Biochemist: This site is a chemical patchwork. Acidic, basic and aromatic side chains lie close together with greasy ones between them, so a binder has to match charge in one spot and bury carbon in the next. The target is 2-amino-4-hydroxy-6-hydroxymethyldihydropteridine pyrophosphokinase from Bacteroidota, an enzyme of folate biosynthesis. The binder is a nanobody, numbered straight along its chain.

Target sequence: MNDLILHIGSNIGDREENLSTCLRLLNIHCGEIINTSGIYATEAWGIKDQPEFLNQAIHLKSYQSPEDILKNIQKIECIIGKEKEFHWGPRRIDIDIIFYGKEIIETDSLVIPHPMMQKRAFVLLPLMDIIPDFIHPLLDVSIRKLTEDCMDSSYAHKIIVDPVI

Starting nanobody: QVQLQESGGGLVQAGGSLRLSCAASGSGIRFSAMGWYRQAPGKLRELVAAIADNGGTKYADSVKGRFTISRDNAKNTVYLQMNSLKAEDTAVYYCNALTNRHLDPGDYWGQGTQVTVSS

Predicted structure:
Amino acid sequence: MNDLILHIGSNIGDREENLSTCLRLLNIHCGEIINTSGIYATEAWGIKDQPEFLNQAIHLKSYQSPEDILKNIQKIECIIGKEKEFHWGPRRIDIDIIFYGKEIIETDSLVIPHPMMQKRAFVLLPLMDIIPDFIHPLLDVSIRKLTEDCMDSSYAHKIIVDPVI
Amino acid sequence: QVQLQESGGGLVQAGGSLRLSCAASGSGIRFSAMGWYRQAPGKLRELVAAIADNGGTKYADSVKGRFTISRDNAKNTVYLQMNSLKAEDTAVYYCNALTNRHLDPGDYWGQGTQVTVSS
Repeated sequence: MNDLILHIGSNIGDREENLSTCLRLLNIHCGEIINTSGIYATEAWGIKDQPEFLNQAIHLKSYQSPEDILKNIQKIECIIGKEKEFHWGPRRIDIDIIFYGKEIIETDSLVIPHPMMQKRAFVLLPLMDIIPDFIHPLLDVSIRKLTEDCMDSSYAHKIIVDPVI
Repeated sequence: QVQLQESGGGLVQAGGSLRLSCAASGSGIRFSAMGWYRQAPGKLRELVAAIADNGGTKYADSVKGRFTISRDNAKNTVYLQMNSLKAEDTAVYYCNALTNRHLDPGDYWGQGTQVTVSS
């Protein structure tokens, strides 16, 4: 059983519901959720005017391989997206693998740890809620140190969401 | 670094078929969409076909029923089966791949492959 660390984000539709549905589907299809971060709002990446992303980090225990996890998160993204037709616009949910234990994986379709995680405040801040002292297996520094050193000036702040009925 | 490699172009007679492929290699990025554009001399680059990671497809009206796009997500490869080719299909065909993801935004293009349809 392996420690799986995911980032999830949503910037269209009922973003809180998309995150909540994503958690339920992750628990069914990927592994047992051990911990979740708070939810952090941030501006959309790039220069286009888009709704803010809501961001959350998830810690799961899983027996699945990294490749099977990738297949299952892609299925969850499609389920929450609800459309089989081509869709070019904003996404309802993004699910990204950040860590798979201490493994370093580089294939054409999968890079773990996620190669951009240390450059995104909206990734690092949620991780501080759940694994601040975890040592990045390639960079050999803690999440806390990565967060302290992050030069991403993008706005990100923790939000309080109302309980889901 | 992401690189897109097209193959399968060439010279073909009208009514014939070609299969284009495009493999993305490098950083292991997951692409939200992959597809093909084409540009004939003196014309603007136009979408030919695209396929999203959810399996949804889009085709230009001029190629519907003749062209079929597919992808292999495990290999980060997109294919374009081009049947019943016409002279007006003659163009440079470009592979395009979009990450368009929150953690890793990006828009990548291949160098293009020539398709020439002779009458």

Structural biologist: Everything we discuss, structures and outcomes alike, is computed; no experiment has tested any of it. The starting nanobody has no placement on the target that the model trusts, and it serves as the first running best.

Biochemist: Take the first variant: A to L at position 33 in CDR1, and L to T at position 103 in CDR3. One replacement adds bulk; the other trades a greasy side chain for a smaller, more polar one.

Structural biologist: It ranks lower, so the starting nanobody stays. Neither version has a trustworthy pose, so there are no contacts to explain the drop or to divide it between the two positions.

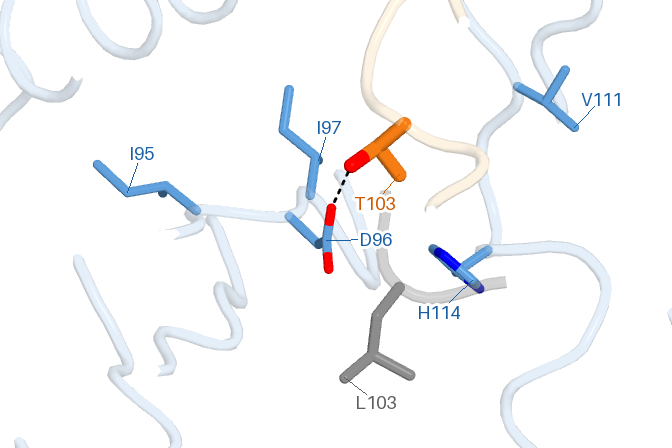
Close-up of L103T, with the old side chain in gray, the new one in orange and target residues I95, D96, I97, V111 and H114 in blue. Dashes in these pictures mark polar contacts in a single prediction; only those that persist from model to model count as bonds in the text.

Biochemist: The next variant has N to Q at position 54 in CDR2, with H to F at 102 and L to Y at 103, both in CDR3. That lengthens an amide and puts two aromatic rings side by side.

Structural biologist: Predicted affinity is essentially unchanged, and the running best is kept. The placement is still unreliable before and after, so we can't tell whether the three replacements are each neutral or offset one another.

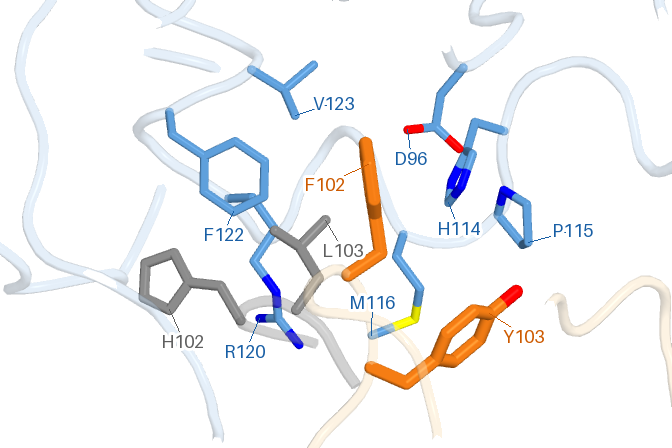
Close-up of H102F and L103Y, with target residues D96, H114, P115, M116, R120, F122 and V123.

Biochemist: What if Y at position 103 is instead paired with A to Y at position 33?

Structural biologist: This variant is less likely to bind, by the model, and is dropped. L103Y was also in the variant that came out level, so its effect may depend on its company. No dependable contacts exist to test that.

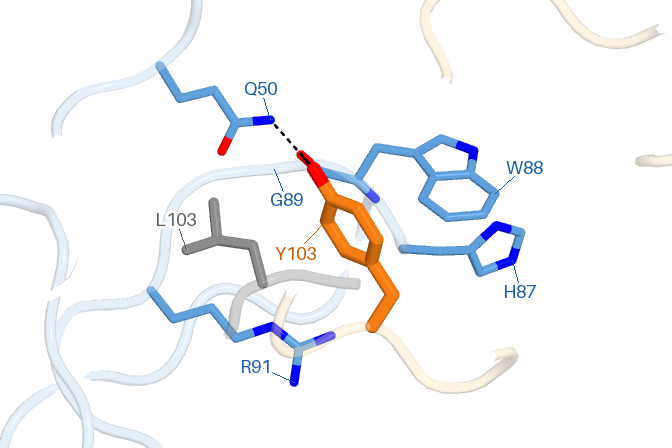
Close-up of L103Y, with target residues Q50, H87, W88, G89 and R91.

Biochemist: Now three loops change at once: R to K at position 30 in CDR1, A to P at 52 in CDR2, and R to F at 101 in CDR3. The first keeps its positive charge, the second stiffens the backbone, and the third swaps charge for an aromatic ring.

Structural biologist: The combination is expected to reduce affinity, and the starting nanobody remains the running best. Without a credible pose on either side, the blame can't be assigned.

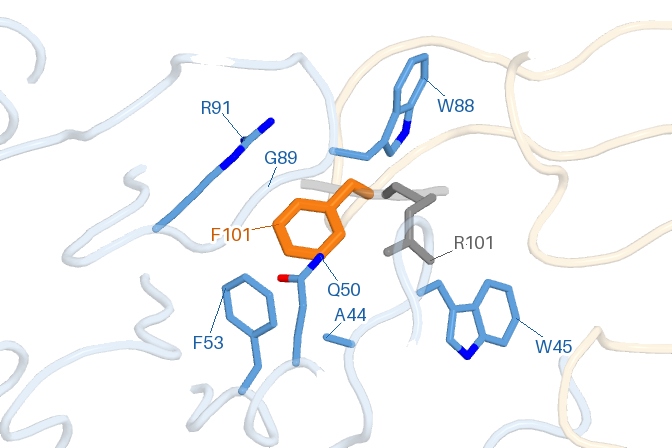
Close-up of R101F, with target residues A44, W45, Q50, F53, W88, G89 and R91.

Biochemist: Another triple: R to Y at position 30, K to G at position 58 in CDR2, and L to Y at 103. Two positive charges disappear.

Structural biologist: It ranks lower and isn't carried forward. The lost charges could matter at a site with several acids, but the model places neither version confidently, so that remains a guess.

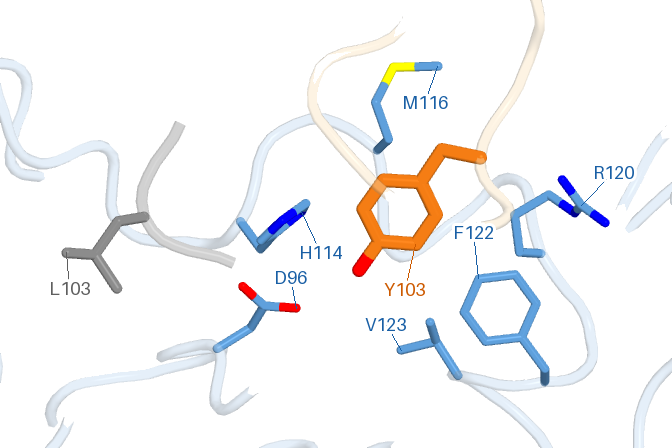
Close-up of L103Y, with target residues D96, H114, M116, R120, F122 and V123.

Biochemist: Staying in CDR3, consider R to Y at position 101 with H to L at position 102.

Structural biologist: By the model, this variant is less likely to bind, so the running best stands. R101 has now been replaced by two different aromatics, each time in a losing combination. Contacts still can't say why.

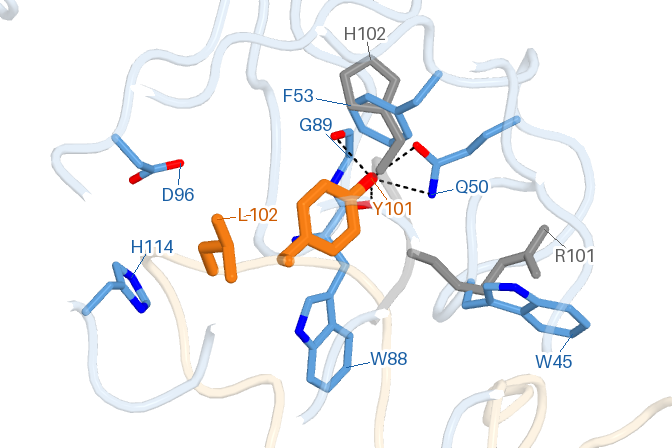
Close-up of R101Y and H102L, with target residues W45, Q50, F53, W88, G89, D96 and H114.

Biochemist: Turn to CDR2, with G to A at position 56 and K to D at position 58. One adds a methyl group; the other reverses a charge.

Structural biologist: This variant is expected to enhance affinity, and both replacements enter the running best. Contacts can now be read: A56 rests against the target's E85 and F86, and D58 also touches F86. An acid may suit this stretch because the target's K82 and K84 are nearby in sequence, though no salt bridge appears. The two replacements can't be separated.

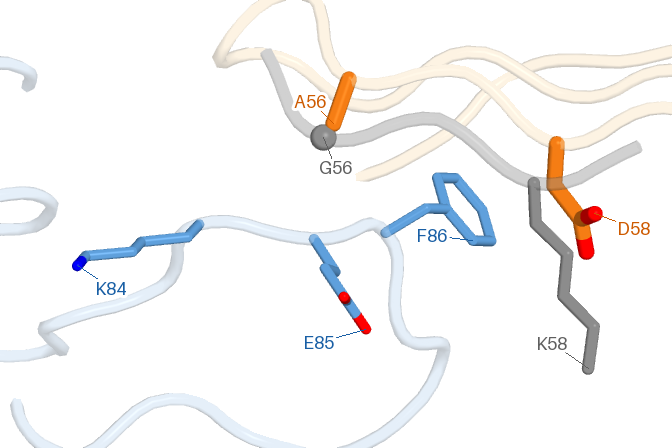
Close-up of G56A and K58D, with target residues K84, E85 and F86.

Biochemist: On that background, A to D at position 33 is tried alone.

Structural biologist: It ranks lower, and A33 stays. In the running best, A33 sits against the target's F86 and W88; with D33 the confident pose is gone. Probably a lone acid is a poor match for two aromatic rings in this setting.

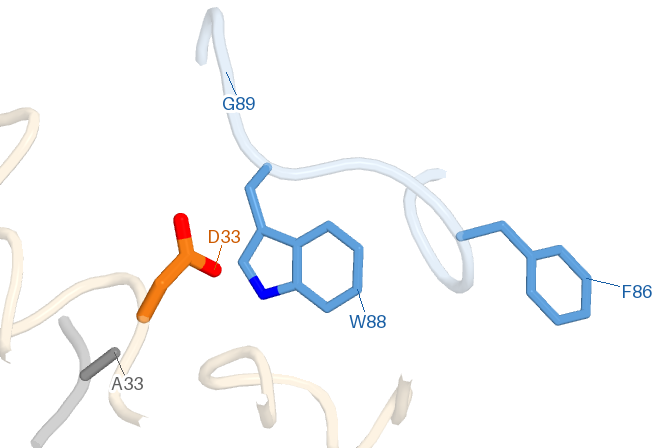
Close-up of A33D, with target residues F86, W88 and G89.

Biochemist: Next, R to Q at position 30 comes with D to G at position 58, which removes the acid just gained.

Structural biologist: The pair is expected to reduce affinity, so R30 and D58 are both kept. R30 packs against L70, forms a salt bridge with E77, and its side chain hydrogen-bonds to the backbone of I95. D58 touches F86. The variant has no reliable pose. Glutamine is neutral and can't replace the salt bridge, which is a likely part of the loss, but D58G may contribute too.

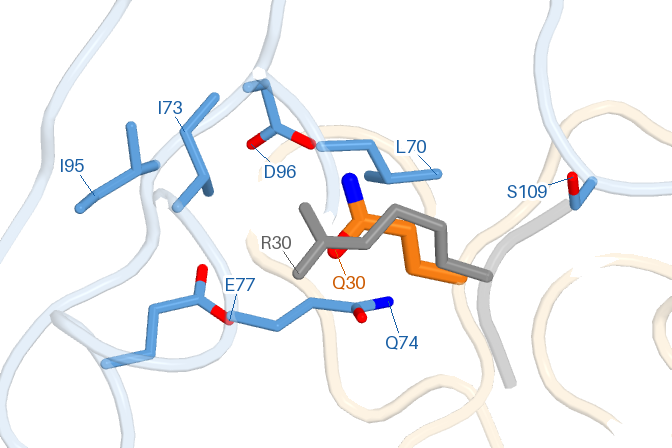
Close-up of R30Q, with target residues L70, I73, Q74, E77, I95, D96 and S109.

Biochemist: What about a subtle one, I to L at position 29 in CDR1? The two side chains have the same atoms, branched differently.

Structural biologist: It ranks higher, and L29 joins the running best. The direct contacts hardly change: a marginal touch on the target's D108 now includes S109. Elsewhere, the binder's D104 gains a hydrogen bond to H114. Whether that follows from the new side chain is unclear, so the gain is largely unexplained.

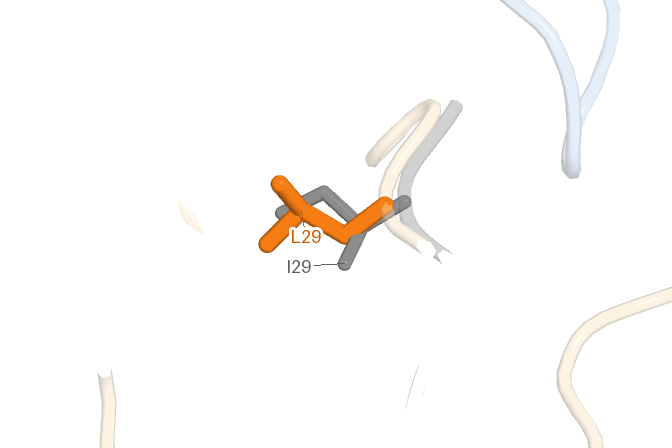
Close-up of I29L, with no target residue close enough to be drawn.

Biochemist: Then G to I at position 28 in CDR1, together with H to P at position 102.

Structural biologist: This variant is far less likely to bind, by the model, and both original residues stay. G28 shares a backbone-to-backbone hydrogen bond with the target's D108. H102 packs against F53 and F122, hydrogen-bonds to N55, and uses its own backbone to bond to D94. With both replaced, no confident pose survives. Proline lacks histidine's polar ring, a plausible part of the damage, but the pair can't be split.

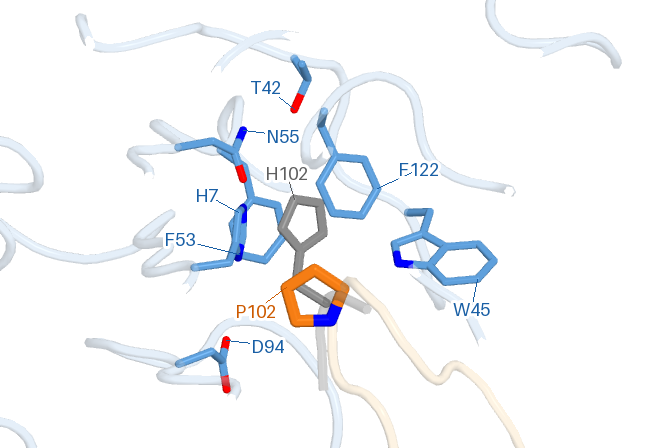
Close-up of H102P, with target residues H7, T42, W45, F53, N55, D94 and F122.

Biochemist: Position 101 now gets a test by itself, R to I.

Structural biologist: The replacement is expected to reduce affinity, so R101 stays. R101 forms salt bridges with the target's E77 and D96, packs on D94, and its side chain hydrogen-bonds to the backbone of I95, despite the like charge of R91 close by. I101 makes no lasting contact. A few new contacts appear elsewhere, such as A56 on K84, but D104 loses its bond to H114. The simplest inference is that an uncharged side chain can't answer those acids.

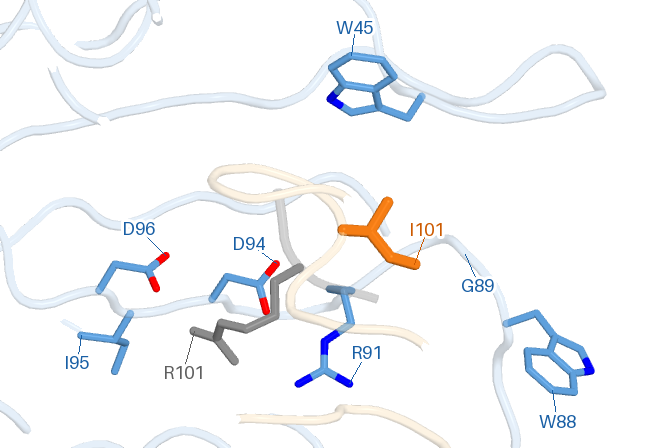
Close-up of R101I, with target residues W45, W88, G89, R91, D94, I95 and D96.

Biochemist: Two lysines come next: G to K at position 26 in CDR1 and L to K at position 98 in CDR3.

Structural biologist: The variant ranks higher, and both lysines are carried forward. Residue 26 keeps the same backbone hydrogen bond to D108. K98 packs on W88, where L98 made only marginal contact, perhaps because lysine is longer. In exchange, L103 loses its contact with H7. The share owed to each lysine is unknown.

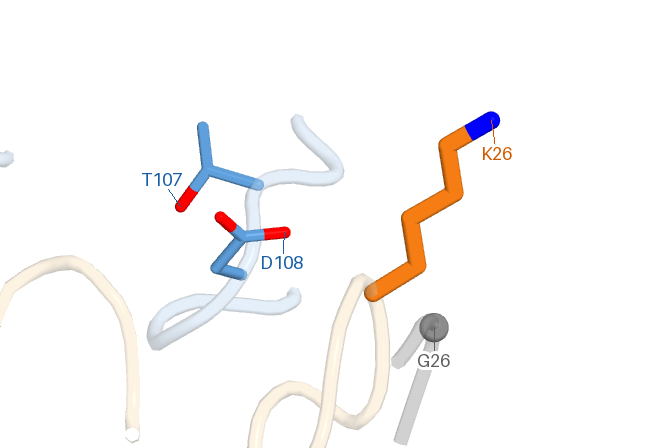
Close-up of G26K, with target residues T107 and D108.

Biochemist: Position 28 returns, G to N, with A to L at position 50 in CDR2 and H to L at position 102.

Structural biologist: Predicted affinity falls sharply, and none of the three is kept. The running best has G28 bonded through its backbone to D108, A50 against F86 and W88, and H102 in its contacts with F53, F122, N55 and D94. The variant has no dependable pose. Leucine can pack but can't replace histidine's side-chain hydrogen bond to N55, which may be one cost among three.

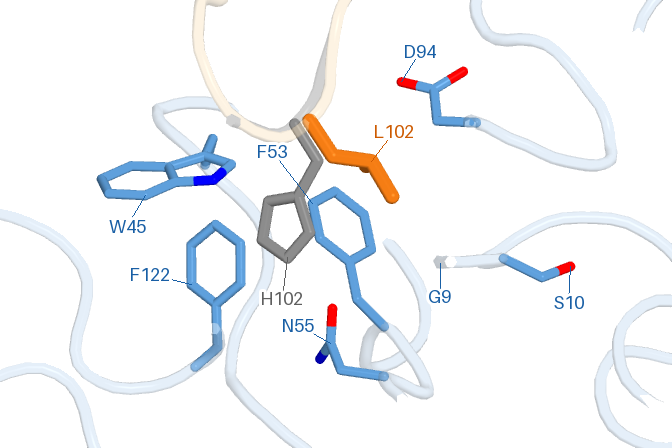
Close-up of H102L, with target residues G9, S10, W45, F53, N55, D94 and F122.

Biochemist: Keep that G to N at position 28, but pair it with L to S at position 103.

Structural biologist: This one also ranks far lower, leaving the running best as it was. L103 packs among D96, H114, R120, F122 and V123, and its backbone hydrogen-bonds to R120. The variant loses its confident placement. Serine is small and polar, so it probably fills that pocket poorly, though G28N is again present.

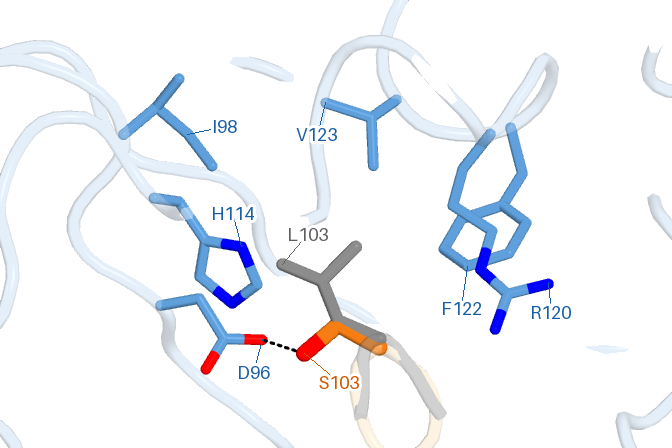
Close-up of L103S, with target residues D96, I98, H114, R120, F122 and V123.

Biochemist: Here is an acidic set: A to D at position 33, plus I to E at 51 and N to D at 54, both in CDR2.

Structural biologist: The model considers this variant more likely to bind, and all three acids are carried forward. D33 packs on W88 and its side chain hydrogen-bonds to the backbone of G89. D54 gives up a bond to the backbone of E83 for one to H87, while E51 only grazes W88. D53, previously near the like charge of E77, now forms a salt bridge with K82. Added negative charge probably suits this partly basic stretch. A33D lost when tried alone, so its value seems to depend on context.

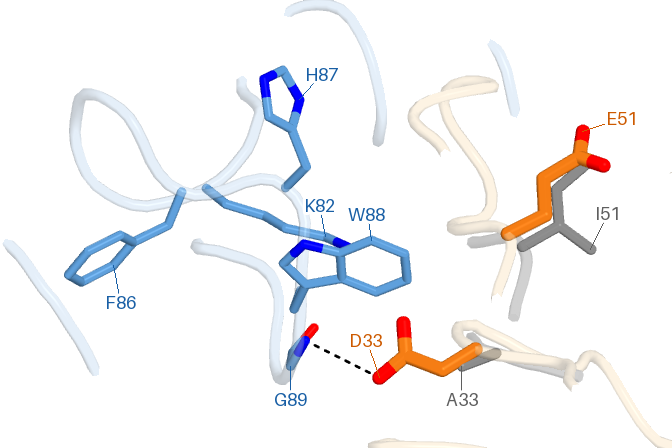
Close-up of A33D and I51E, with target residues K82, F86, H87, W88 and G89.

Biochemist: And L back to I at position 29, with T to S at position 99 in CDR3?

Structural biologist: The variant is expected to enhance affinity, so I29 and S99 enter the running best. Neither makes a steady contact with the target. Elsewhere, R30 gains packing on Q74, N100 a hydrogen bond to R91, and L103 contact with H7, while D33 loses its bond to G89. These shifts don't explain how either replacement helps.

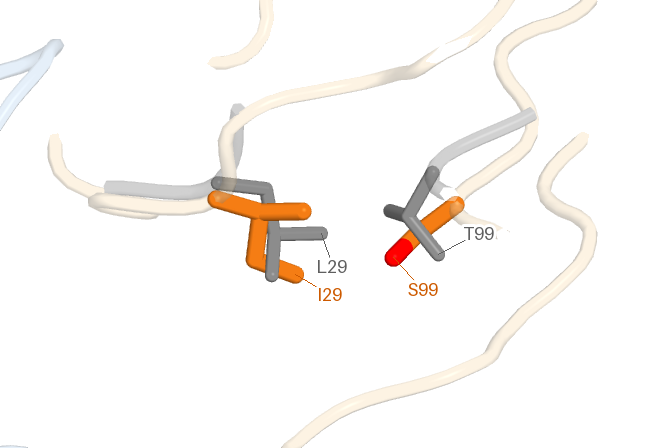
Close-up of L29I and T99S, with no target residue close enough to be drawn.

Biochemist: Which design stands at the end?

Structural biologist: That last variant is the overall best, and it ranks far above the starting nanobody. Its predicted interface is held with moderate confidence. It differs from the start by G26K, A33D, I51E, N54D, G56A, K58D, L98K and T99S.

Final nanobody: QVQLQESGGGLVQAGGSLRLSCAASKSGIRFSDMGWYRQAPGKLRELVAAEADDGATDYADSVKGRFTISRDNAKNTVYLQMNSLKAEDTAVYYCNAKSNRHLDPGDYWGQGTQVTVSS

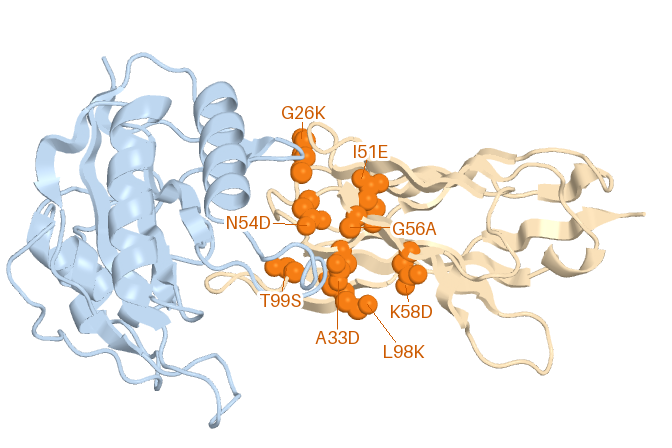
The whole final complex, with the target in pale blue, the binder in pale orange and the side chains that differ from the start as orange spheres.

Biochemist: So what does this target want from a binder?

Structural biologist: The predictions favor arginine at positions 30 and 101, facing the target's acids E77 and D96. Every replacement tried at either position lost, but only R101I was tested alone. At 102, histidine combines packing on F53 and F122 with a hydrogen bond to N55; proline and leucine came only in losing combinations, and phenylalanine in one that was level. At 103, leucine suits the pocket around H114, F122 and V123. Threonine and serine appeared only in losing variants, and tyrosine never in a winning one.

Glycine at 28 looks valuable for its backbone bond to D108, although its replacements always came with CDR3 changes. In CDR2, the predictions favor small alanines at 50 and 52 against W88, and acids at 53 and 54 facing K82, R91 and H87. D58 is favored too, with its share unproven. D33 is favored only alongside E51 and D54. Position 29 gives no clear rule, since I and L each arrived in a winning variant.

What to avoid, then, is neutralizing the two arginines, crowding position 28, or giving up the histidine and leucine at the heart of CDR3.